# Substitutions in a minibinder against a DinB-like protein

The target is a DinB-like domain-containing protein from Flavobacteriaceae.

Target sequence: MKVKYQKIDFPSKEEYPAYAEMYMQWVKKDNTLLHQLEEAMKETIRLVDSLSEQQLNLRYAPNKWSIKELLVHIIDDERIYGYRALAFARNDKTELPGFEQDDYANHSNASERSITNIMNEYIAVRESTITLFNGFSKDSLLRIGLANTNQTSVRALGYHILGHELHHVNMIKKVYLEQN

Starting binder sequence: MDHEERMQKAFEFFLQARKKTDDKDEVFEIVKKLAEEHKVDVGGGDEEDMRYVVFDFYDAVVSQ

Computed backbone of the complex, before any changes:
């Protein structure tokens, strides 16, 4: 059964830390977060389907993540930002920690996972994100919480998830694939 | 300091550099110097990764 996506307005600049503009630059600011998350998922699946196993194991330099590790990083970031969104939407006032993304990538086991296994997780997490945000009230989307010393609104976390993925997909295309 | 904290500091350095110059390469050199002075690891020890971050900041602020 299909459920209509709610319109989620793009946050004002005060609702996210200023450095996050590097991610927000990638999103359309037309208040269509959930549609954009779905389209980004379709585009990422299409990109990954086009890559060989050799390409999926590419690192653009010896100490850099492989494309598989980068894909798992995208998933990890979405889970963590999704949890922040859940907590703040539920009016939980607990300050939430940051995470060590290099440690997560180093312990991800991504190189040993098949691309199908990784992408099954990616799809499940994205569908969870979409249903989570589509269930928030208008008031809860505006709530602000504190994570890793930064104040951010629930809707800003949603747009961060989108922009972060689009940023990394652009890295795959421009840095990993064009240089190799 | 974790990645988000490093990015927050790097953006502060970027804003300082932008007060002095509009030139993208000069902005990068100033950010590199500030990061070294404050012992903030912006690019994971890789100058090209730091350039990517700084140029992303520049494109986000100047082009938008």
């Amino acid at each position: 059964m299909k459920v209509k996506y709610q319109k989620i307005d793009f946050p004002s600049k005060e609702e996210y830390p200023a450095y996050a503009e590097m991610y927000m630059q990638w999103v359309k600011k037309d208040n269509t977060l959930l549609h954009q998350l779905e389209e980004a998922m379709k585009e990422t699946i299409r990109l990954v389907d086009s890559l060989s196993e050799q390409q999926l194991n590419l690192r653009y330099a010896p100490n850099k993540w492989s494309i598989k590790e980068l894909l798992v990083h995208i998933i990890d970031d979405e889970r963590i930002y999704g949890y922040r969104a859940l907590a703040f939407a539920r009016n939980d006032k607990t300050e939430l920690p940051g995470f060590e993304q290099d440690d997560y990538a180093n312990h991800s086991n991504a190189s040993e996972r098949s691309i199908t296994n990784i992408m099954n997780e990616y799809i499940a997490v994205r569908e969870s994100t979409i249903t989570l945000f589509n269930g928030f009230s208008k008031d809860s989307l505006l709530r602000i919480g504190l994570a890793n010393t930064n104040q951010t609104s629930v809707r800003a976390l949603g747009y961060h998830i989108l922009g972060h993925e689009l940023h990394h997909v652009n890295m795959i295309k421009k840095v990993y694939l064009e240089q190799n | 300091m974790d990645h988000e904290e490093r990015m927050q500091k790097a953006f502060e350095f970027f804003l300082q550099a932008r007060k002095k110059t509009d030139d993208k390469d000069e902005v990068f050199e100033i950010v590199k110097k500030l990061a070294e002075e404050h012992k903030v690891d912006v690019g994971g020890g890789d100058e090209e990764d730091m350039r990517y971050v700084v140029f992303d900041f520049y494109d986000a602020v100047v082009s938008q």

All structures and outcomes here are computed predictions, and none has been measured in an experiment.

## 1. D41R

Problem: What does D41R, a charge reversal in a binder loop, do to the starting design?

Solution: It brings a large predicted gain, and this mutant becomes the current lead. Asp41 has no steady partner, whereas Arg41 forms a salt bridge with the target's Asp102. Placing a positive charge beside an acidic loop probably outweighs the packing lost between binder Asp46 and target Lys64.

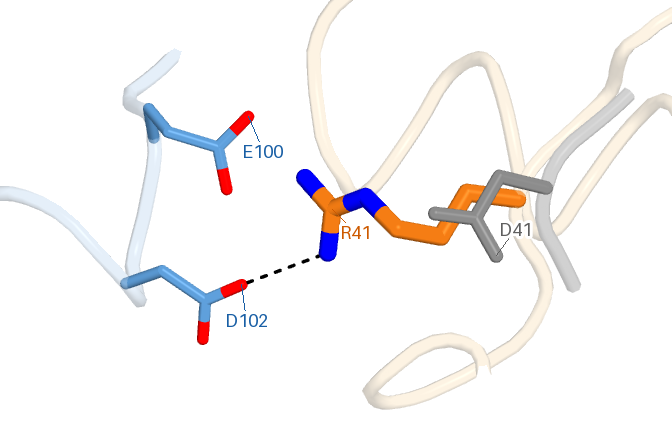
D41R near target Glu100 and Asp102, with the old side chain gray, the new one orange and target residues blue. The close-ups each come from a single predicted structure, whose polar contacts are dashed; a bond that most other predictions lack is treated as absent in the text.

## 2. D2R

Problem: How does the same reversal fare near the binder's N-terminus, as D2R?

Solution: The prediction hardly moves, so Asp2 stays. Arginine trades a hydrogen bond to target Asn148 for one to the Gly98 backbone and rests against Gly98 and Phe99. Binder Glu4 also loses its bond to Asn148, and the gains and losses appear to cancel.

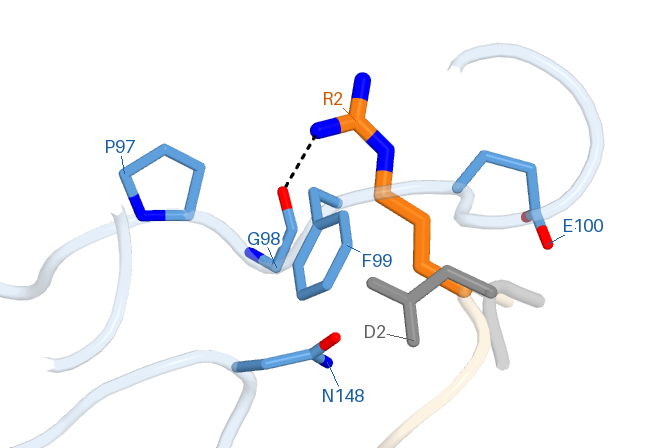
D2R beside target Gly98, Phe99 and Asn148.

## 3. D56Q

Problem: What follows when D56Q puts a longer, neutral side chain in the binder's third helix?

Solution: The modelled interface improves, and the substitution is kept. Gln56 gives up aspartate's hydrogen bond to target His167 but lies against both His167 and Met22. It adds a hydrogen bond to target Gln25, as does the backbone of binder Ala60, which may seat the helix more firmly.

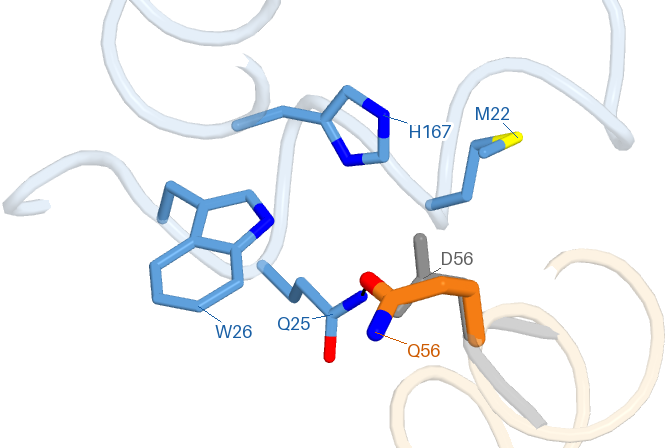
D56Q among target Met22, Gln25, Trp26 and His167.

## 4. F57Y

Problem: Does adding a hydroxyl to the neighboring binder residue, F57Y, matter?

Solution: The mutant is a far poorer predicted binder and is dropped. Both rings touch target Tyr19 and Met22, and binder Glu4 even gains a hydrogen bond to Tyr19, so the contacts do not explain the loss. Burying a hydroxyl in this hydrophobic patch may be costly.

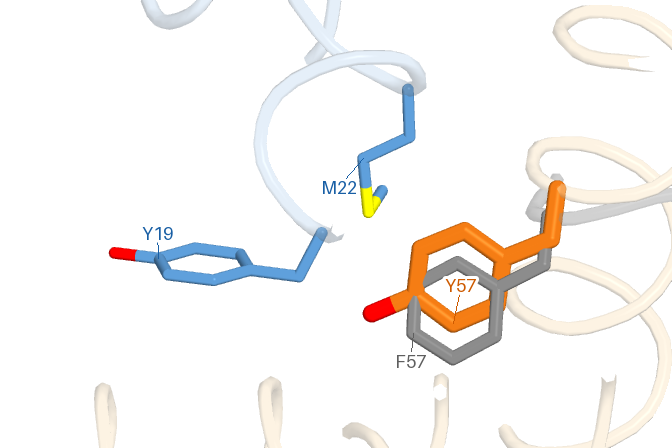
F57Y beside target Tyr19 and Met22.

## 5. D49W

Problem: What is the effect of a bulky ring earlier in that helix, D49W?

Solution: It is predicted to be harmful, so Asp49 remains. Tryptophan exchanges a salt bridge with target Lys64 for contact with Met171. Binder Asp46, Tyr52 and Gln56 all gain contacts, leaving the cause unclear, though the large ring may be hard to accommodate.

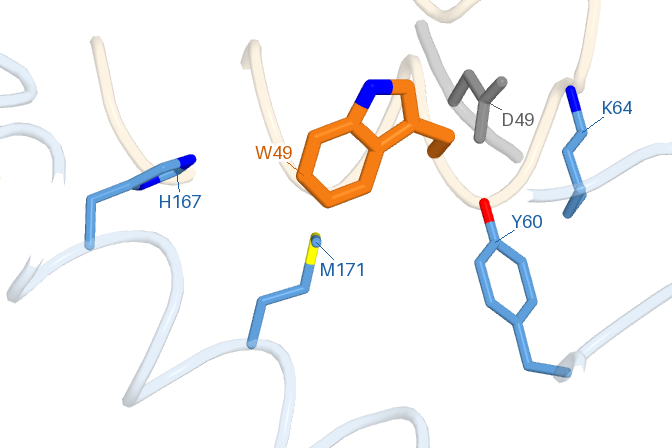
D49W with target Tyr60, Lys64, His167 and Met171.

## 6. Q8N

Problem: What happens when Q8N shortens an amide side chain in the binder's first helix?

Solution: This mutant comes out ahead in the prediction and becomes the current lead. Either residue leans on target Tyr19 and hydrogen-bonds to Asn150, so the contacts offer no explanation. Asparagine may simply have less flexibility to lose.

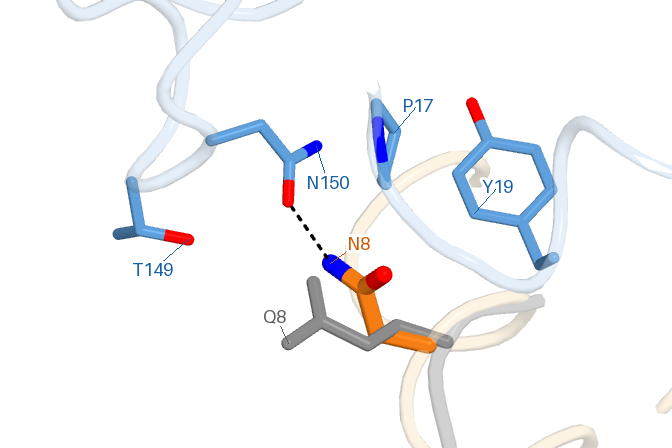
Q8N near target Pro17, Tyr19, Thr149 and Asn150.

## 7. F11K, F57I and D59T

Problem: How does the binder respond to F11K in the first helix with F57I and D59T in the third?

Solution: The predicted loss is large, and none is kept. The mutant cannot be placed reliably on the target, so its contacts are unknown. In the current lead, Phe11 covers target Ala18 and Tyr19, Phe57 covers Tyr19 and Met22, and Asp59 only grazes Gln25. Removing both rings is a plausible cause, although no substitution is isolated.

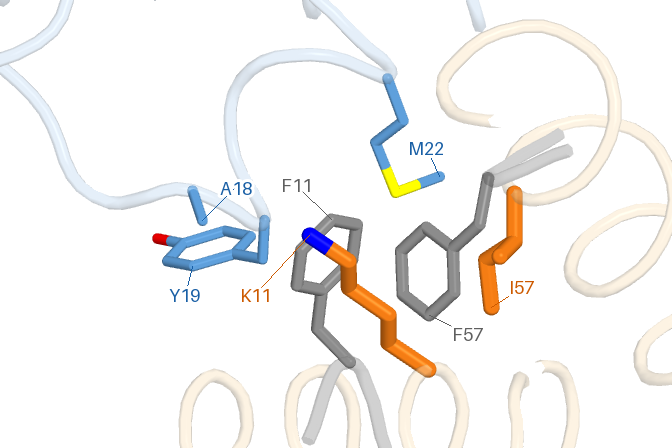
F11K and F57I with target Ala18, Tyr19 and Met22.

## 8. Q56E

Problem: What if Q56E returns a negative charge to binder position 56?

Solution: It is predicted to be harmless but no better, and Gln56 stays. Glutamate preserves the contacts with target Met22 and Gln25 and adds hydrogen bonds to Trp26 and His167. The cost of partly burying a charge may offset them.

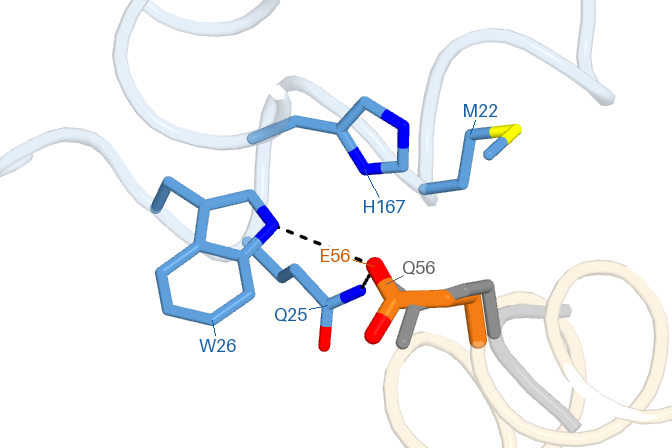
Q56E among target Met22, Gln25, Trp26 and His167.

## 9. E5Q, L15E and Y52E

Problem: What comes of combining E5Q and L15E in the first helix with Y52E in the third?

Solution: The result is a better predicted binder, and all three carry forward. Gln5 turns a marginal contact with target Asn148 into a hydrogen bond, while position 15 has no steady contact either way. Glu52 replaces tyrosine's packing against target His167 and Met171 with a salt bridge to Lys174. Either new interaction could contribute, but the credit cannot be divided.

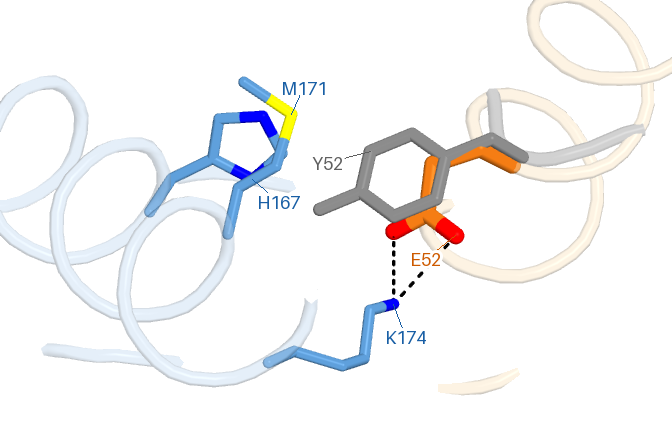
Y52E near target His167, Met171 and Lys174.

## 10. F11W

Problem: How does a larger aromatic ring, F11W, suit the first helix?

Solution: The mutant ties with the current lead in the prediction and is not adopted. Trp11 still covers target Ala18 and Tyr19 and also reaches Glu21, while binder Asp2 slips off target Phe99. Phenylalanine seems large enough already.

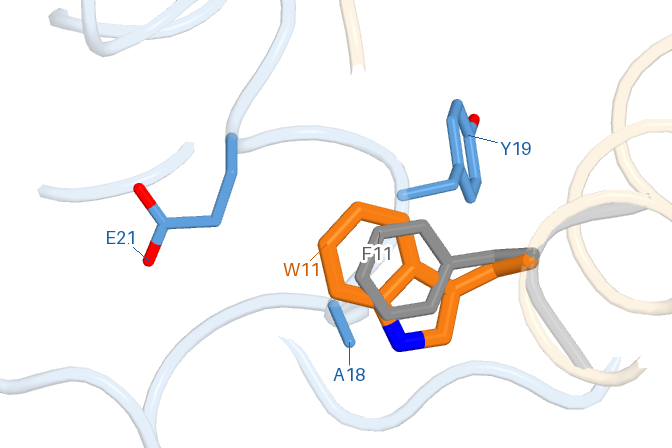
F11W beside target Ala18, Tyr19 and Glu21.

## 11. D46E

Problem: Does lengthening an acidic residue in the binder's loop, D46E, change anything?

Solution: The predicted outcome is about the same, so Asp46 remains. Its salt bridge to target Lys64 disappears, and Glu46 merely brushes Asn63 and Lys64. That bridge appears dispensable.

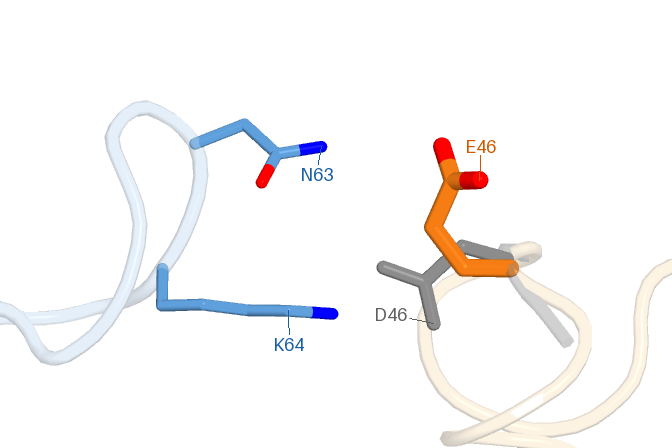
D46E near target Asn63 and Lys64.

## 12. E4Y

Problem: What does E4Y, an aromatic in place of an acid, do early in the first helix?

Solution: The modelled interface deteriorates sharply, and Glu4 is retained. Glutamate forms a salt bridge with target Arg84 and hydrogen bonds with Tyr81 and Asn148, whereas tyrosine only rests against Tyr19, Tyr81 and Phe99. Binder Asp2 and Gln5 lose contacts too. This polar site probably needs the carboxylate.

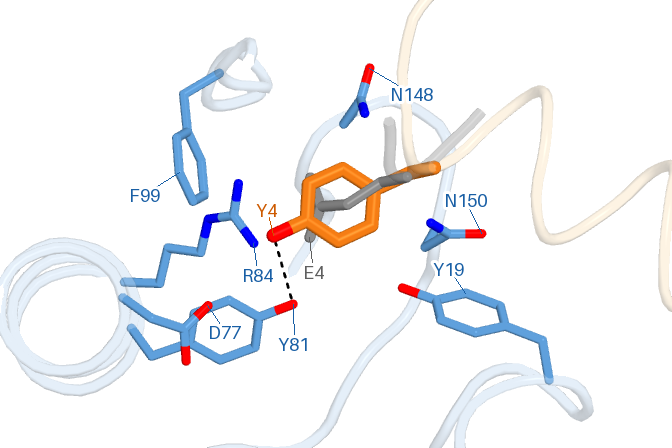
E4Y among target Tyr19, Tyr81, Arg84, Phe99 and Asn148.

## 13. D2T, F11A and D46T

Problem: How do the loop substitutions D2T and D46T fare together with F11A?

Solution: They come out far behind in the prediction and are discarded. Thr2 holds target Asn148 but leaves Phe99 and Glu100, Thr46 loses the Lys64 bridge, and Ala11 reaches Tyr19 but not Ala18. Despite new hydrogen bonds elsewhere, binder Gln5, Met7 and Asn8 also lose contacts. The missing ring may loosen the first helix, though the threonines could share the blame.

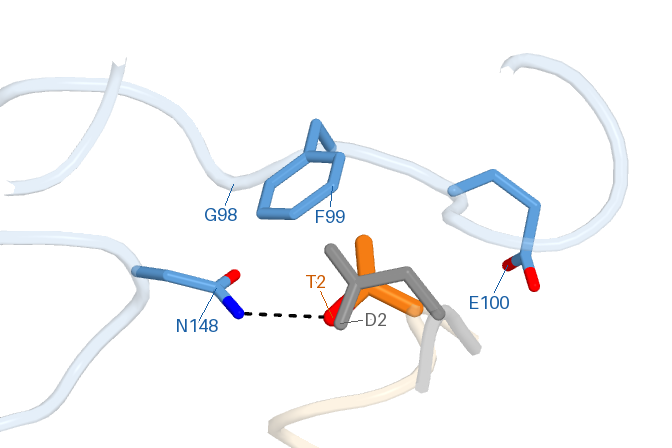
D2T beside target Gly98, Phe99, Glu100 and Asn148.

## 14. D59N

Problem: What happens when D59N removes a charge late in the third helix?

Solution: There is neither a predicted gain nor a loss, and Asp59 stays. Both side chains only skim target Gln25, which suggests that this charge matters little.

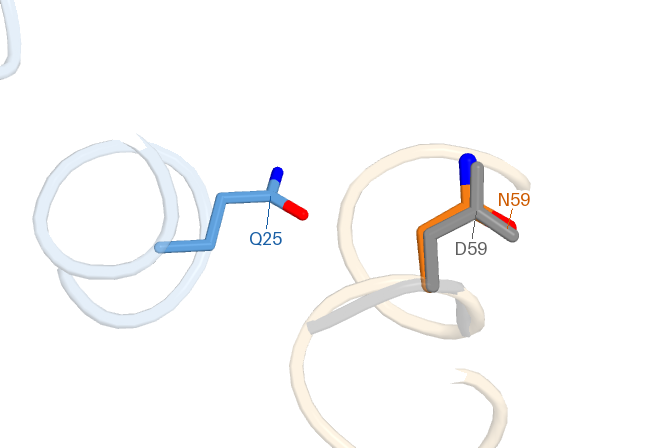
D59N near target Gln25.

## 15. A60Q

Problem: How does a longer side chain, A60Q, affect the next binder position?

Solution: It brings a predicted loss and is set aside. Ala60 nestles against target Glu21 and Gln25, with a backbone hydrogen bond to the latter, but Gln60 keeps only Glu21. Binder Gln56 also loses its hold on target Gln25 and His167, suggesting that the extra bulk pushes the helix away.

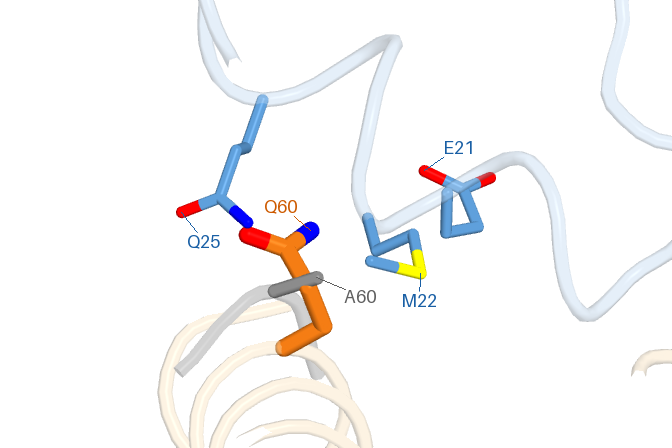
A60Q with target Glu21, Met22 and Gln25.

## 16. R41K

Problem: What does exchanging one basic loop residue for another, R41K, do?

Solution: It is predicted to be harmless, with no advantage, so Arg41 remains. Lysine makes the same salt bridge to target Asp102, implying that positive charge matters more than the group carrying it.

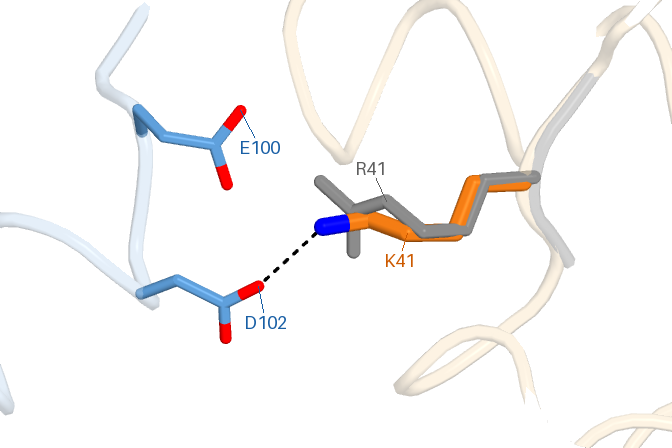
R41K near target Glu100 and Asp102.

## 17. D2N, N8Q and Q56E

Problem: What is the joint effect of D2N, N8Q and Q56E?

Solution: The mutant is a much poorer predicted binder and is dropped. Asn2 leaves target Phe99 and Glu100, and Gln8 leaves target Tyr19. Glu56 bonds to target His167 but, like binder Ala60, loses its hydrogen bonding to Gln25. Binder Gln5 also releases target Asn148. N8Q undoes an earlier gain and Q56E alone is neutral in an earlier lead, so the size of the loss may reflect the combination.

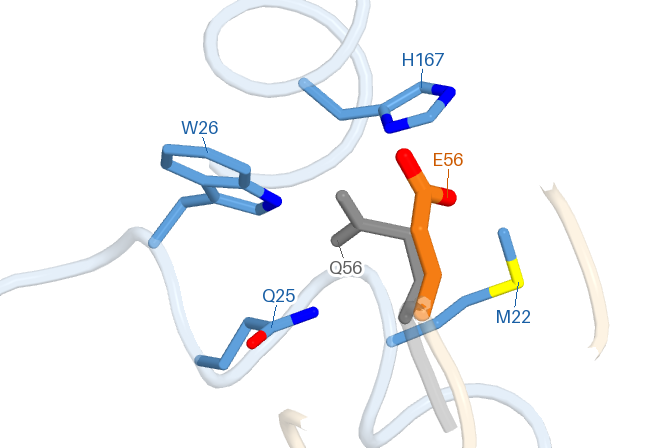
Q56E with target Met22, Gln25, Trp26 and His167.

## 18. D49G

Problem: What if D49G removes the side chain at binder position 49?

Solution: The prediction is essentially unchanged, and the current lead stands. Glycine loses the salt bridge and scarcely reaches target Lys64. The loss with D49W therefore more likely reflects bulk than the missing bridge.

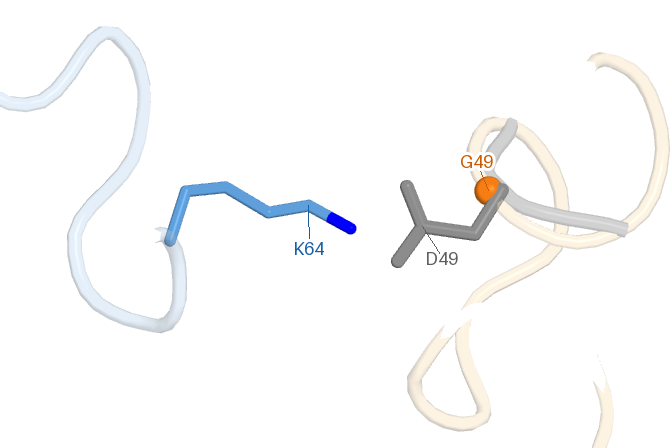
D49G near target Lys64.

## What the target wants from a binder

The best design is mutant 9, a far better predicted binder than the start, carrying E5Q, Q8N, L15E, D41R, Y52E and D56Q.

Final sequence: MDHEQRMNKAFEFFEQARKKTDDKDEVFEIVKKLAEEHKVRVGGGDEEDMREVVFQFYDAVVSQ

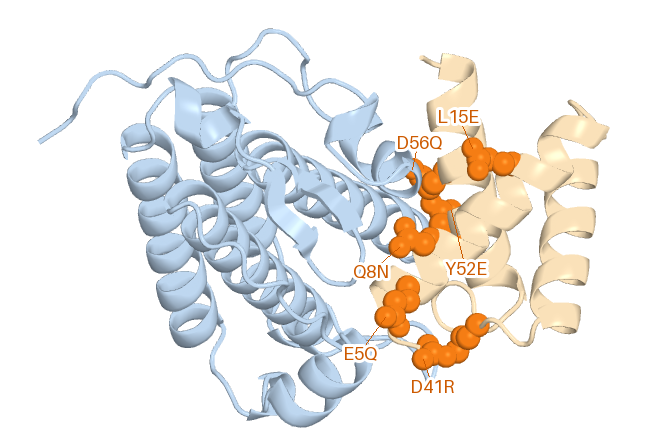
The final complex, with the target pale blue, the binder pale orange and side chains that differ from the start as orange spheres.

The predictions favor hydrophobic cover for target Ala18, Tyr19 and Met22, supplied by binder Met7, Phe57 and either phenylalanine or tryptophan at position 11. Around that patch, they favor glutamate at position 4 for target Arg84, Tyr81 and Asn148, and arginine or lysine at 41 for target Asp102. Asparagine suits position 8, while glutamine or glutamate at 56 and a small alanine at 60 suit the surface around target Gln25. Binder Gln5 and Glu52 are supported only as part of a group with Glu15.

Binder positions 2, 46, 49 and 59 each tolerate a single substitution, and either salt bridge to target Lys64 appears expendable on its own. The predictions argue against tyrosine at 4 or 57, tryptophan at 49, glutamine at 60 and combinations that strip away the aromatic rings. Even conservative substitutions can add up to a large predicted loss.